Side-chain replacements in a minibinder against an archaeal PIN domain protein

The binder covered a mostly helical surface of its target, a putative nucleotide-binding protein from Archaea that contains a PIN domain. Leucine, isoleucine, phenylalanine and proline formed a nonpolar patch there, bordered by acidic side chains and a short loop carrying arginines.

Target sequence: MIDTNLFIAAVKGRRTRSTELLLALLDGPIELVADDILISEYARYARRFEADPFLEILLKKVVVIEQSIEDVLKCKPFFPPDEGGDIVHAATCLHAKAILITNDTHFNRIRDEGLIEVWSISEAILMLLDRGCDPG

Starting minibinder, 63 residues: QYSERFLRNLLEQMPGRPELARSLARIFRREAGEAAFDQLVAVARRFAPEETYDVFREVARRR

Modelled complex:
């Protein structure tokens, strides 16, 4: 799962490695997952940064996952009550057994407990671009 | 019909990186479609270095 902060970094164009990572994920065989909240966030930032091409391409590549109430309940203890979006993102990754790529520290607790796998943007660049590894 | 500002920003990242330019062109053609690819090539003709434009022309010829 590509968190919004990677999408923003890639579309702003000042972080060439983030753009390269996004293009590699879009061009490669790796299955991408999202939830409805994440899709809404993508659309909002794509409009702000006029990044409609990346939005359209990303929407064709992602599989939208409906997380179960059980997945939400498992993730909920690791977040403040007002982080409903983060809970849904985590529950989606738990359900799909997907890696979350984010620099957001809100996911540190759930990562440290090992419930979902979370990579920083730098870790994803190292694993997917510099090492040439495809988790596939 | 995409923003030229966004396309120019992408193209500014491509000089010296022909494999990245090929990846961009391939993604546009495959995922966004021929019209979007034609727009990318047209913007590249106007604003990109010749190196980047030549890469896009090579991708366009491989039908």

All structures and changes in binding described here were predicted, not measured. A script chose the replacements, and each variant was built on and compared with the incumbent, the best design up to that point.

The replacement R17D was made in the binder, and the predicted outcome was a decline in binding. Binder R17, in the loop between the first two helices, had formed a salt bridge with target E20 while lying close to the target's own R17. The variant could not be placed on the target with confidence. Aspartate removed a pairing of positive charges, but it probably cost more by putting an acid where the salt bridge had been. The starting design remained the incumbent.

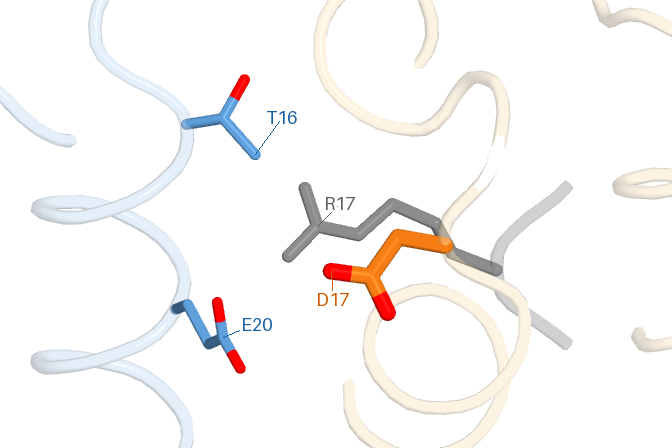
R17D is shown near target T16 and E20, with the old side chain in gray, the new one in orange and target residues in blue. These views use one predicted model apiece and draw its polar contacts as dashes; the text goes by what most predictions agree on, which may be fewer bonds.

L10K+I27L+F28Y+E31K was expected to weaken binding and was dropped. In the incumbent, binder L10 in the first helix rested against target F54. In the second helix, I27 touched target L23, L26, D27 and I57, F28 touched target P53 and I57, and E31 lay against target I57 with a backbone hydrogen bond to target K60. No reliable complex emerged for the variant. Bringing charge and a hydroxyl onto the nonpolar patch may have hurt, but no single replacement could be blamed.

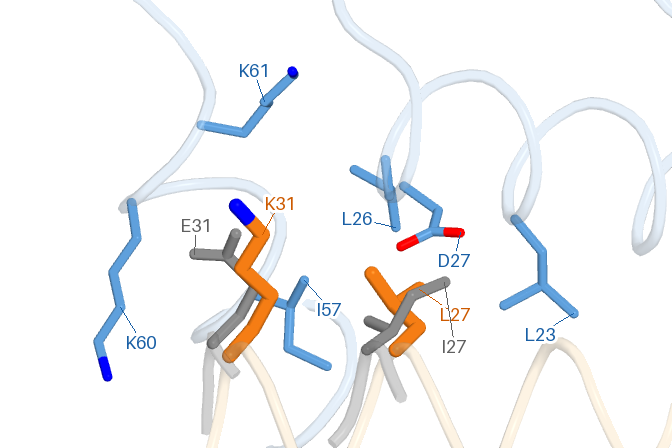
I27L and E31K are shown with target L23, L26, D27, I57, K60 and K61.

Once S3T was in the sequence, computed affinity was lower, so serine stayed. Binder S3, just ahead of the first helix, had touched target E50 and hydrogen-bonded to it. Threonine keeps the hydroxyl and adds a methyl group, which might have been awkward at the start of a helix, but the variant's placement was too uncertain to show a cause.

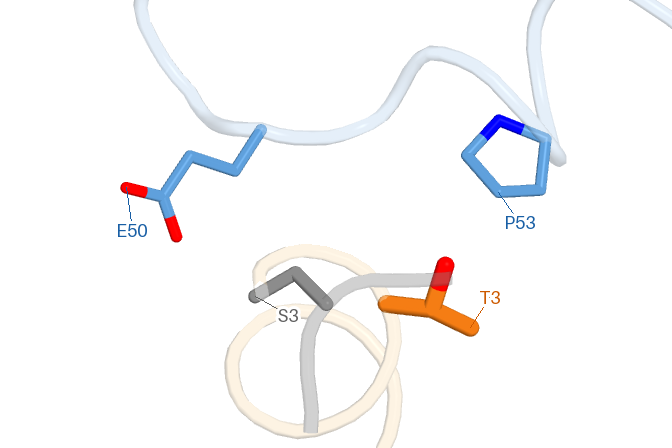
S3T is shown beside target E50 and P53.

Where E19R was made, the binder's predicted affinity climbed steeply, and this variant became the incumbent. Position 19, in the binder's second helix, had no steady contact with the target as either residue, so direct contacts did not explain the gain. One plausible reading was that removing a negative charge eased the approach to an acidic part of the target, around E20. Elsewhere, binder Y2 left target E56 to lie against F54 and hydrogen-bond to the backbone of P53. Binder N9 reached target K12, and binder F6 lost touch with target P53.

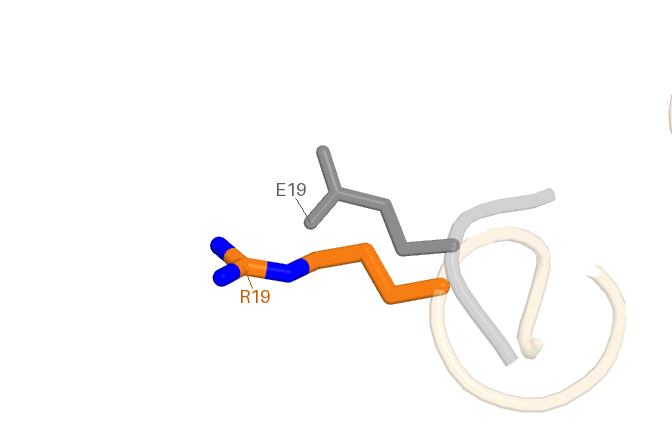
E19R is shown with no target residue close enough to be drawn.

Taken on its own, Q13L appeared to disfavor binding strongly in the prediction and was not kept. Binder Q13, in the first helix, had nestled against target G13, R14 and T19. It hydrogen-bonded to target T19 and the backbone of target A10, while its own backbone bonded to target R15. The leucine variant had no dependable bound arrangement. Leucine is about the size of glutamine but its side chain cannot form hydrogen bonds, which probably left polar groups around the target loop without a partner.

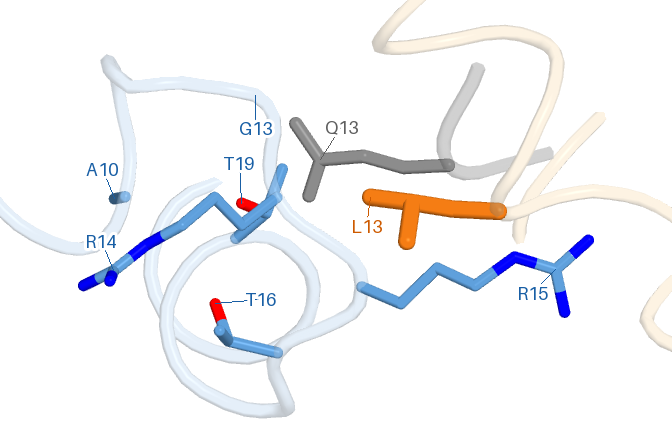
Q13L is shown among target A10, G13, R14, R15, T16 and T19.

The replacement Q13E was made at the same site, and the predicted outcome was essentially no change. Glutamate gave up the bonds to target A10 and T19, but it hydrogen-bonded to the backbone of target R14 and R15 and lay against G13 and R15. A carboxylate can accept hydrogen bonds from backbone amides, so one polar arrangement seemed to have substituted for another. Contacts also shifted near the binder's N terminus, with both gains and losses. The incumbent kept Q13.

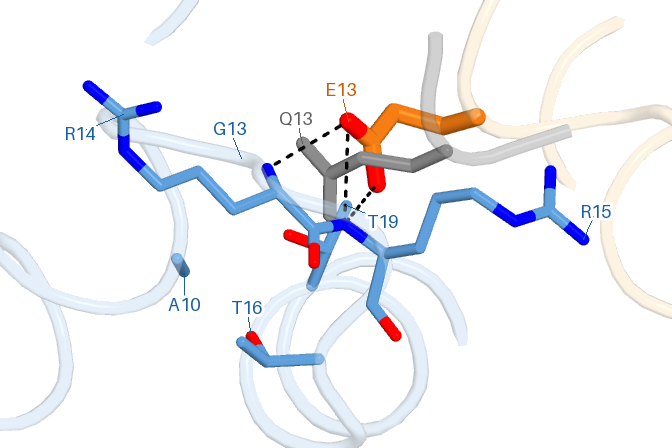
Q13E is shown with target A10, T19 and the loop from G13 to T16.

L20A was expected to improve binding and was carried forward. Binder L20, in the second helix, had pressed against target E20 and L23, whereas alanine touched only E20. Its neighbors gained contacts: binder M14 met target L23, binder R17 lay against target R17, and binder R19 hydrogen-bonded to the backbone of target L129. Some contacts with target G13 and R15 were lost. The smaller side chain may have let the helix settle more favorably, with less nonpolar bulk against a charged target residue.

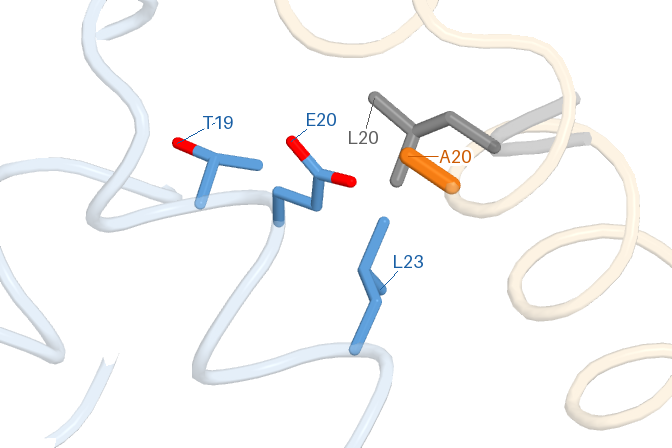
L20A is shown facing target T19, E20 and L23.

With I27V in the sequence, modelled affinity was about the same, and the incumbent stood. Valine, one carbon smaller, no longer reached target L23 but still touched target L26, D27 and I57. A branched nonpolar side chain apparently served at this position without the extra reach.

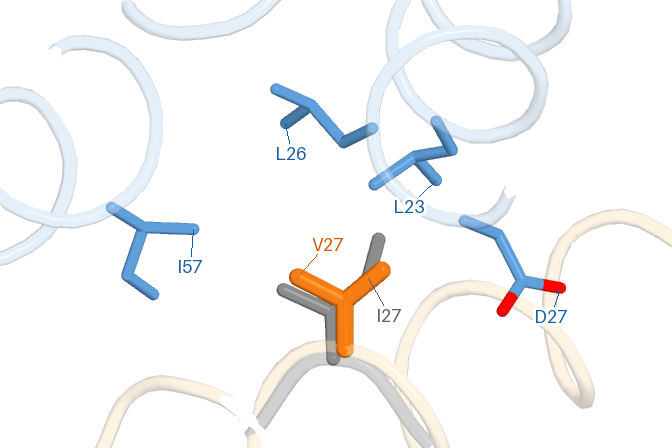
I27V is shown against target L23, L26, D27 and I57.

Where Y2K+I27Y+E31P+A32I was made, predicted affinity fell sharply, and the variant was discarded. Binder Y2 had covered target P53 and F54, and binder I27 had sat among target L23, L26, D27 and I57. Binder E31 had held target K60 through a salt bridge and a backbone hydrogen bond, while binder A32 only grazed target I57. The variant found no convincing position on the target. Proline could have disrupted the second helix, tyrosine and isoleucine could have crowded the interface, and lysine removed an aromatic contact, but these effects could not be separated.

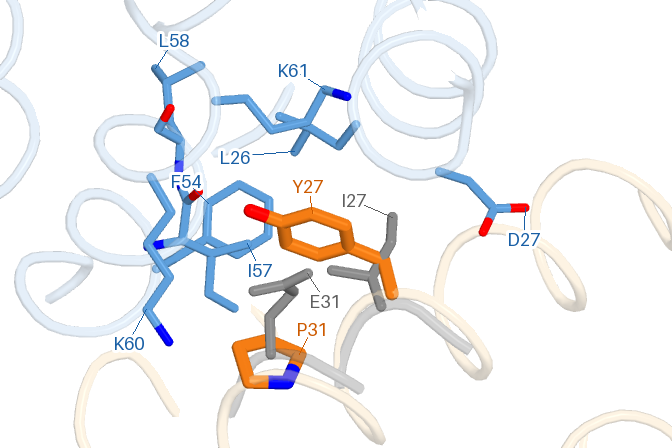
I27Y and E31P are shown with the variant laid onto the earlier design's pose, near target L26, D27, F54, I57 and K60.

By itself, R19P appeared to disfavor computed binding heavily, so arginine stayed. Binder R19 had hydrogen-bonded to the backbone of target L129, and the proline variant gave no trustworthy complex to compare. Proline restricts the backbone and lacks an amide hydrogen, so it may have disturbed the early part of the second helix as well as removing that bond.

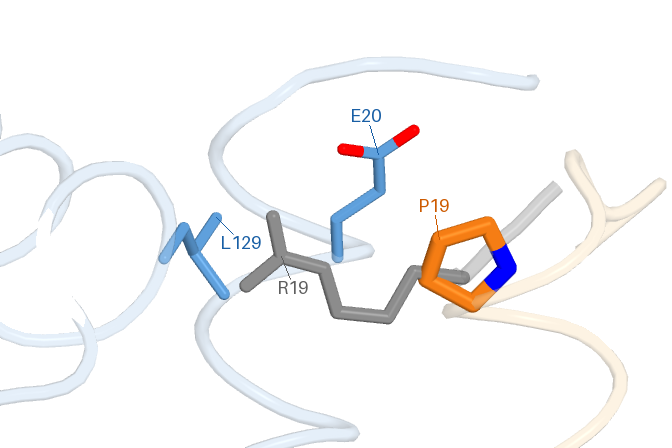
R19P is shown near target E20 and L129.

The binder was then given R19N, and predicted binding showed little change. Asparagine lost the bond to target L129 and made no lasting contact of its own, while binder N9 picked up target G13. This suggested that the L129 bond was dispensable, that proline had hurt through its effect on the backbone, and that E19R had helped mainly by removing glutamate. R19 remained in the incumbent.

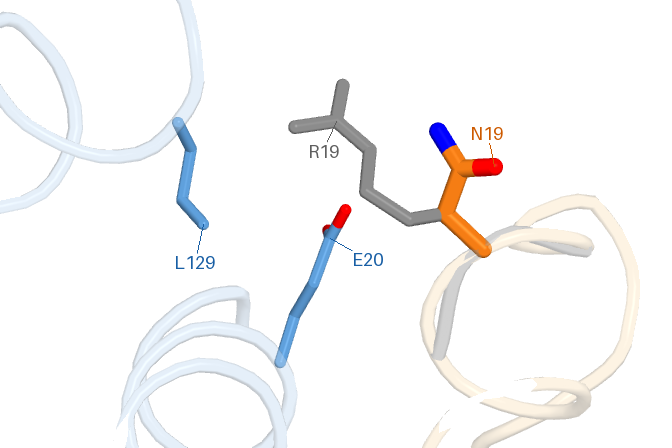
R19N is shown near target E20 and L129.

Y2F was expected to strengthen binding, and the variant became the incumbent. Without the hydroxyl, this residue in the binder's N-terminal loop lost its hydrogen bond to the backbone of target P53, but the ring stayed against target P53 and F54. The ring therefore seemed to be the useful part, and a wholly nonpolar one may have been easier to bury. Farther away, binder R19 met target C133 and binder R30 bonded to the backbone of target D27, while binder F28 lost contact with target F54.

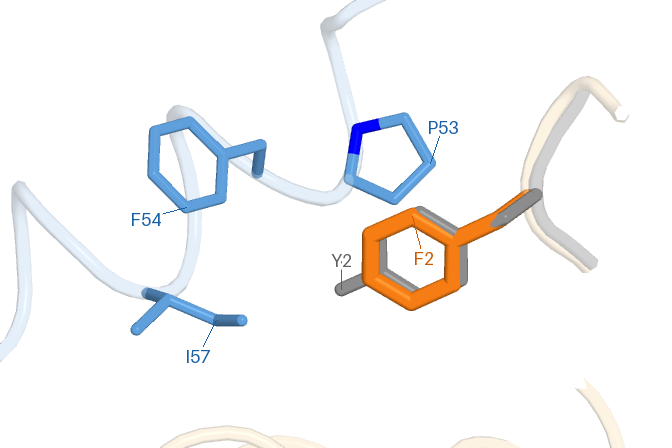
Y2F is shown with target P53, F54 and I57.

Once E50R was in the binder's sequence, computed affinity was effectively unchanged, and the replacement was not adopted. This position lay in the binder's fourth helix, and neither side chain engaged the target steadily. Binder Q13 and R17 gained contacts with target T16 while others lapsed. The same charge reversal had helped at binder position 19, so its value seemed to depend on location more than on net charge.

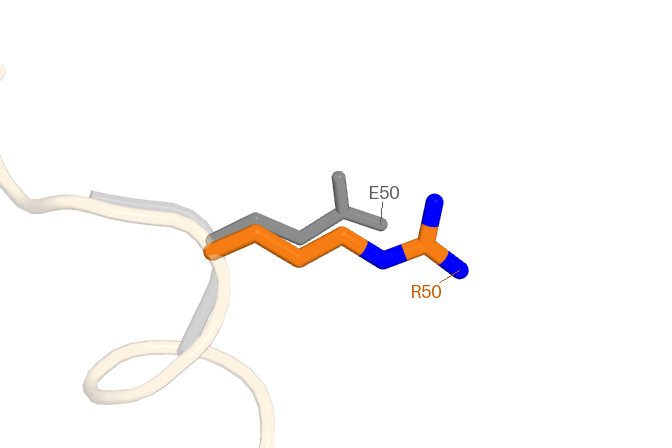
Binder E50R is shown with no target residue near enough to be drawn.

Where R17G was made, the binder's predicted affinity declined, and the incumbent was retained. Arginine had lain against target E20 and formed a salt bridge with it, whereas glycine made no steady contact. Binder A20 also lost its contact with target E20. New contacts from binder P15 to target E20 and from binder R5 to target E50 evidently did not compensate. Together with R17D, this pointed to the salt bridge as worth keeping, although glycine may also have loosened the loop.

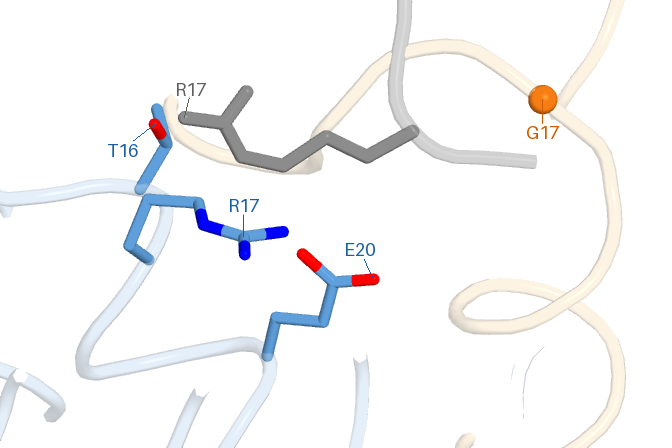
Binder R17G is shown with target T16, R17 and E20.

Taken alone, A20E appeared to disfavor modelled binding and was set aside. The longer side chain reached target L23, as leucine once had, but it placed a negative charge next to target E20. Binder M14 and S23 lost their contacts with target L23, and binder R17 came close to the positively charged target R15. Charge repulsion and renewed bulk were both likely reasons why alanine did better.

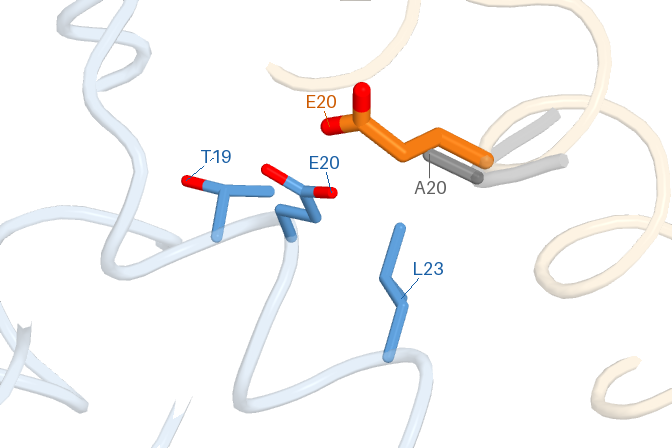
Binder A20E is shown facing target T19, E20 and L23.

The replacements F6L+A21S+I27V+R62E were made together, and the predicted outcome was an improvement, so all four were kept. In the first helix, binder L6 retained the contacts of F6 with target V11 and A51 but not F54. Binder L10 now lay against target A10 and F54, and binder N9 bonded to the backbone of target V11, although binder S3 lost its bond to target E50. Binder V27 touched target L26 and D27 but gave up L23 and I57. Binder positions 21 and 62 had no steady target contact before or after. I27V had been neutral alone, and repacking around the smaller L6 was a plausible source of the gain, but no variant isolated it.

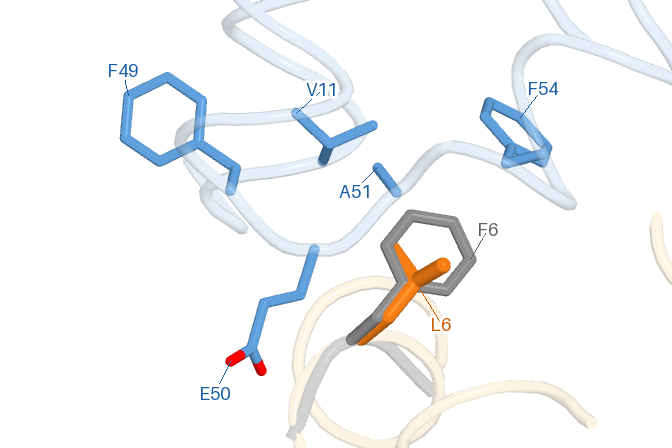
F6L is shown with target V11, F49, E50, A51 and F54.

That variant was the best design overall. It differed from the start by Y2F+F6L+E19R+L20A+A21S+I27V+R62E, had a confidently modelled interface, and was predicted to bind far better than the starting design.

Final sequence: QFSERLLRNLLEQMPGRPRASRSLARVFRREAGEAAFDQLVAVARRFAPEETYDVFREVARER

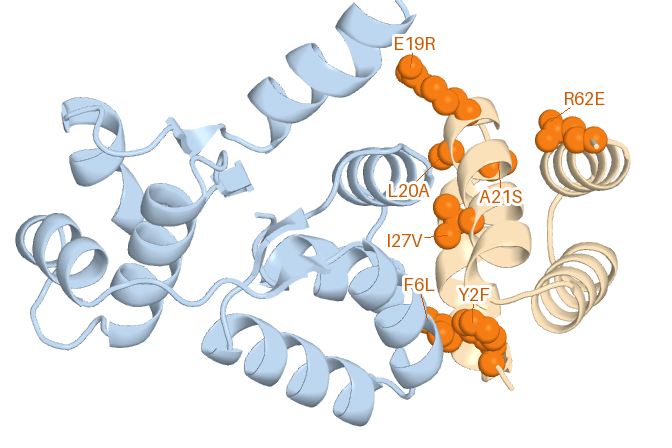
The whole final complex is shown with the target in pale blue, the binder in pale orange and the side chains that differ from the start as orange spheres.

The predictions favored a binder that covered the target's nonpolar patch with nonpolar side chains. In the best design, binder F2 and F28 lay over target F54 and I57, binder L6 and L10 covered target A10, V11, A51 and F54, and binder M14 and L24 met target L23. Phenylalanine was preferred to tyrosine at binder position 2, and either isoleucine or valine served at 27. Around the patch, the predictions favored a hydrogen-bonding glutamine or glutamate at binder position 13, arginine at 17 to pair with target E20, arginine or asparagine at 19, and a small alanine at 20. They disfavored acids at binder positions 17, 19 and 20, glycine at 17, proline at 19, leucine at 13 and threonine at 3, as well as the combinations that brought lysine and tyrosine into positions covering the nonpolar patch.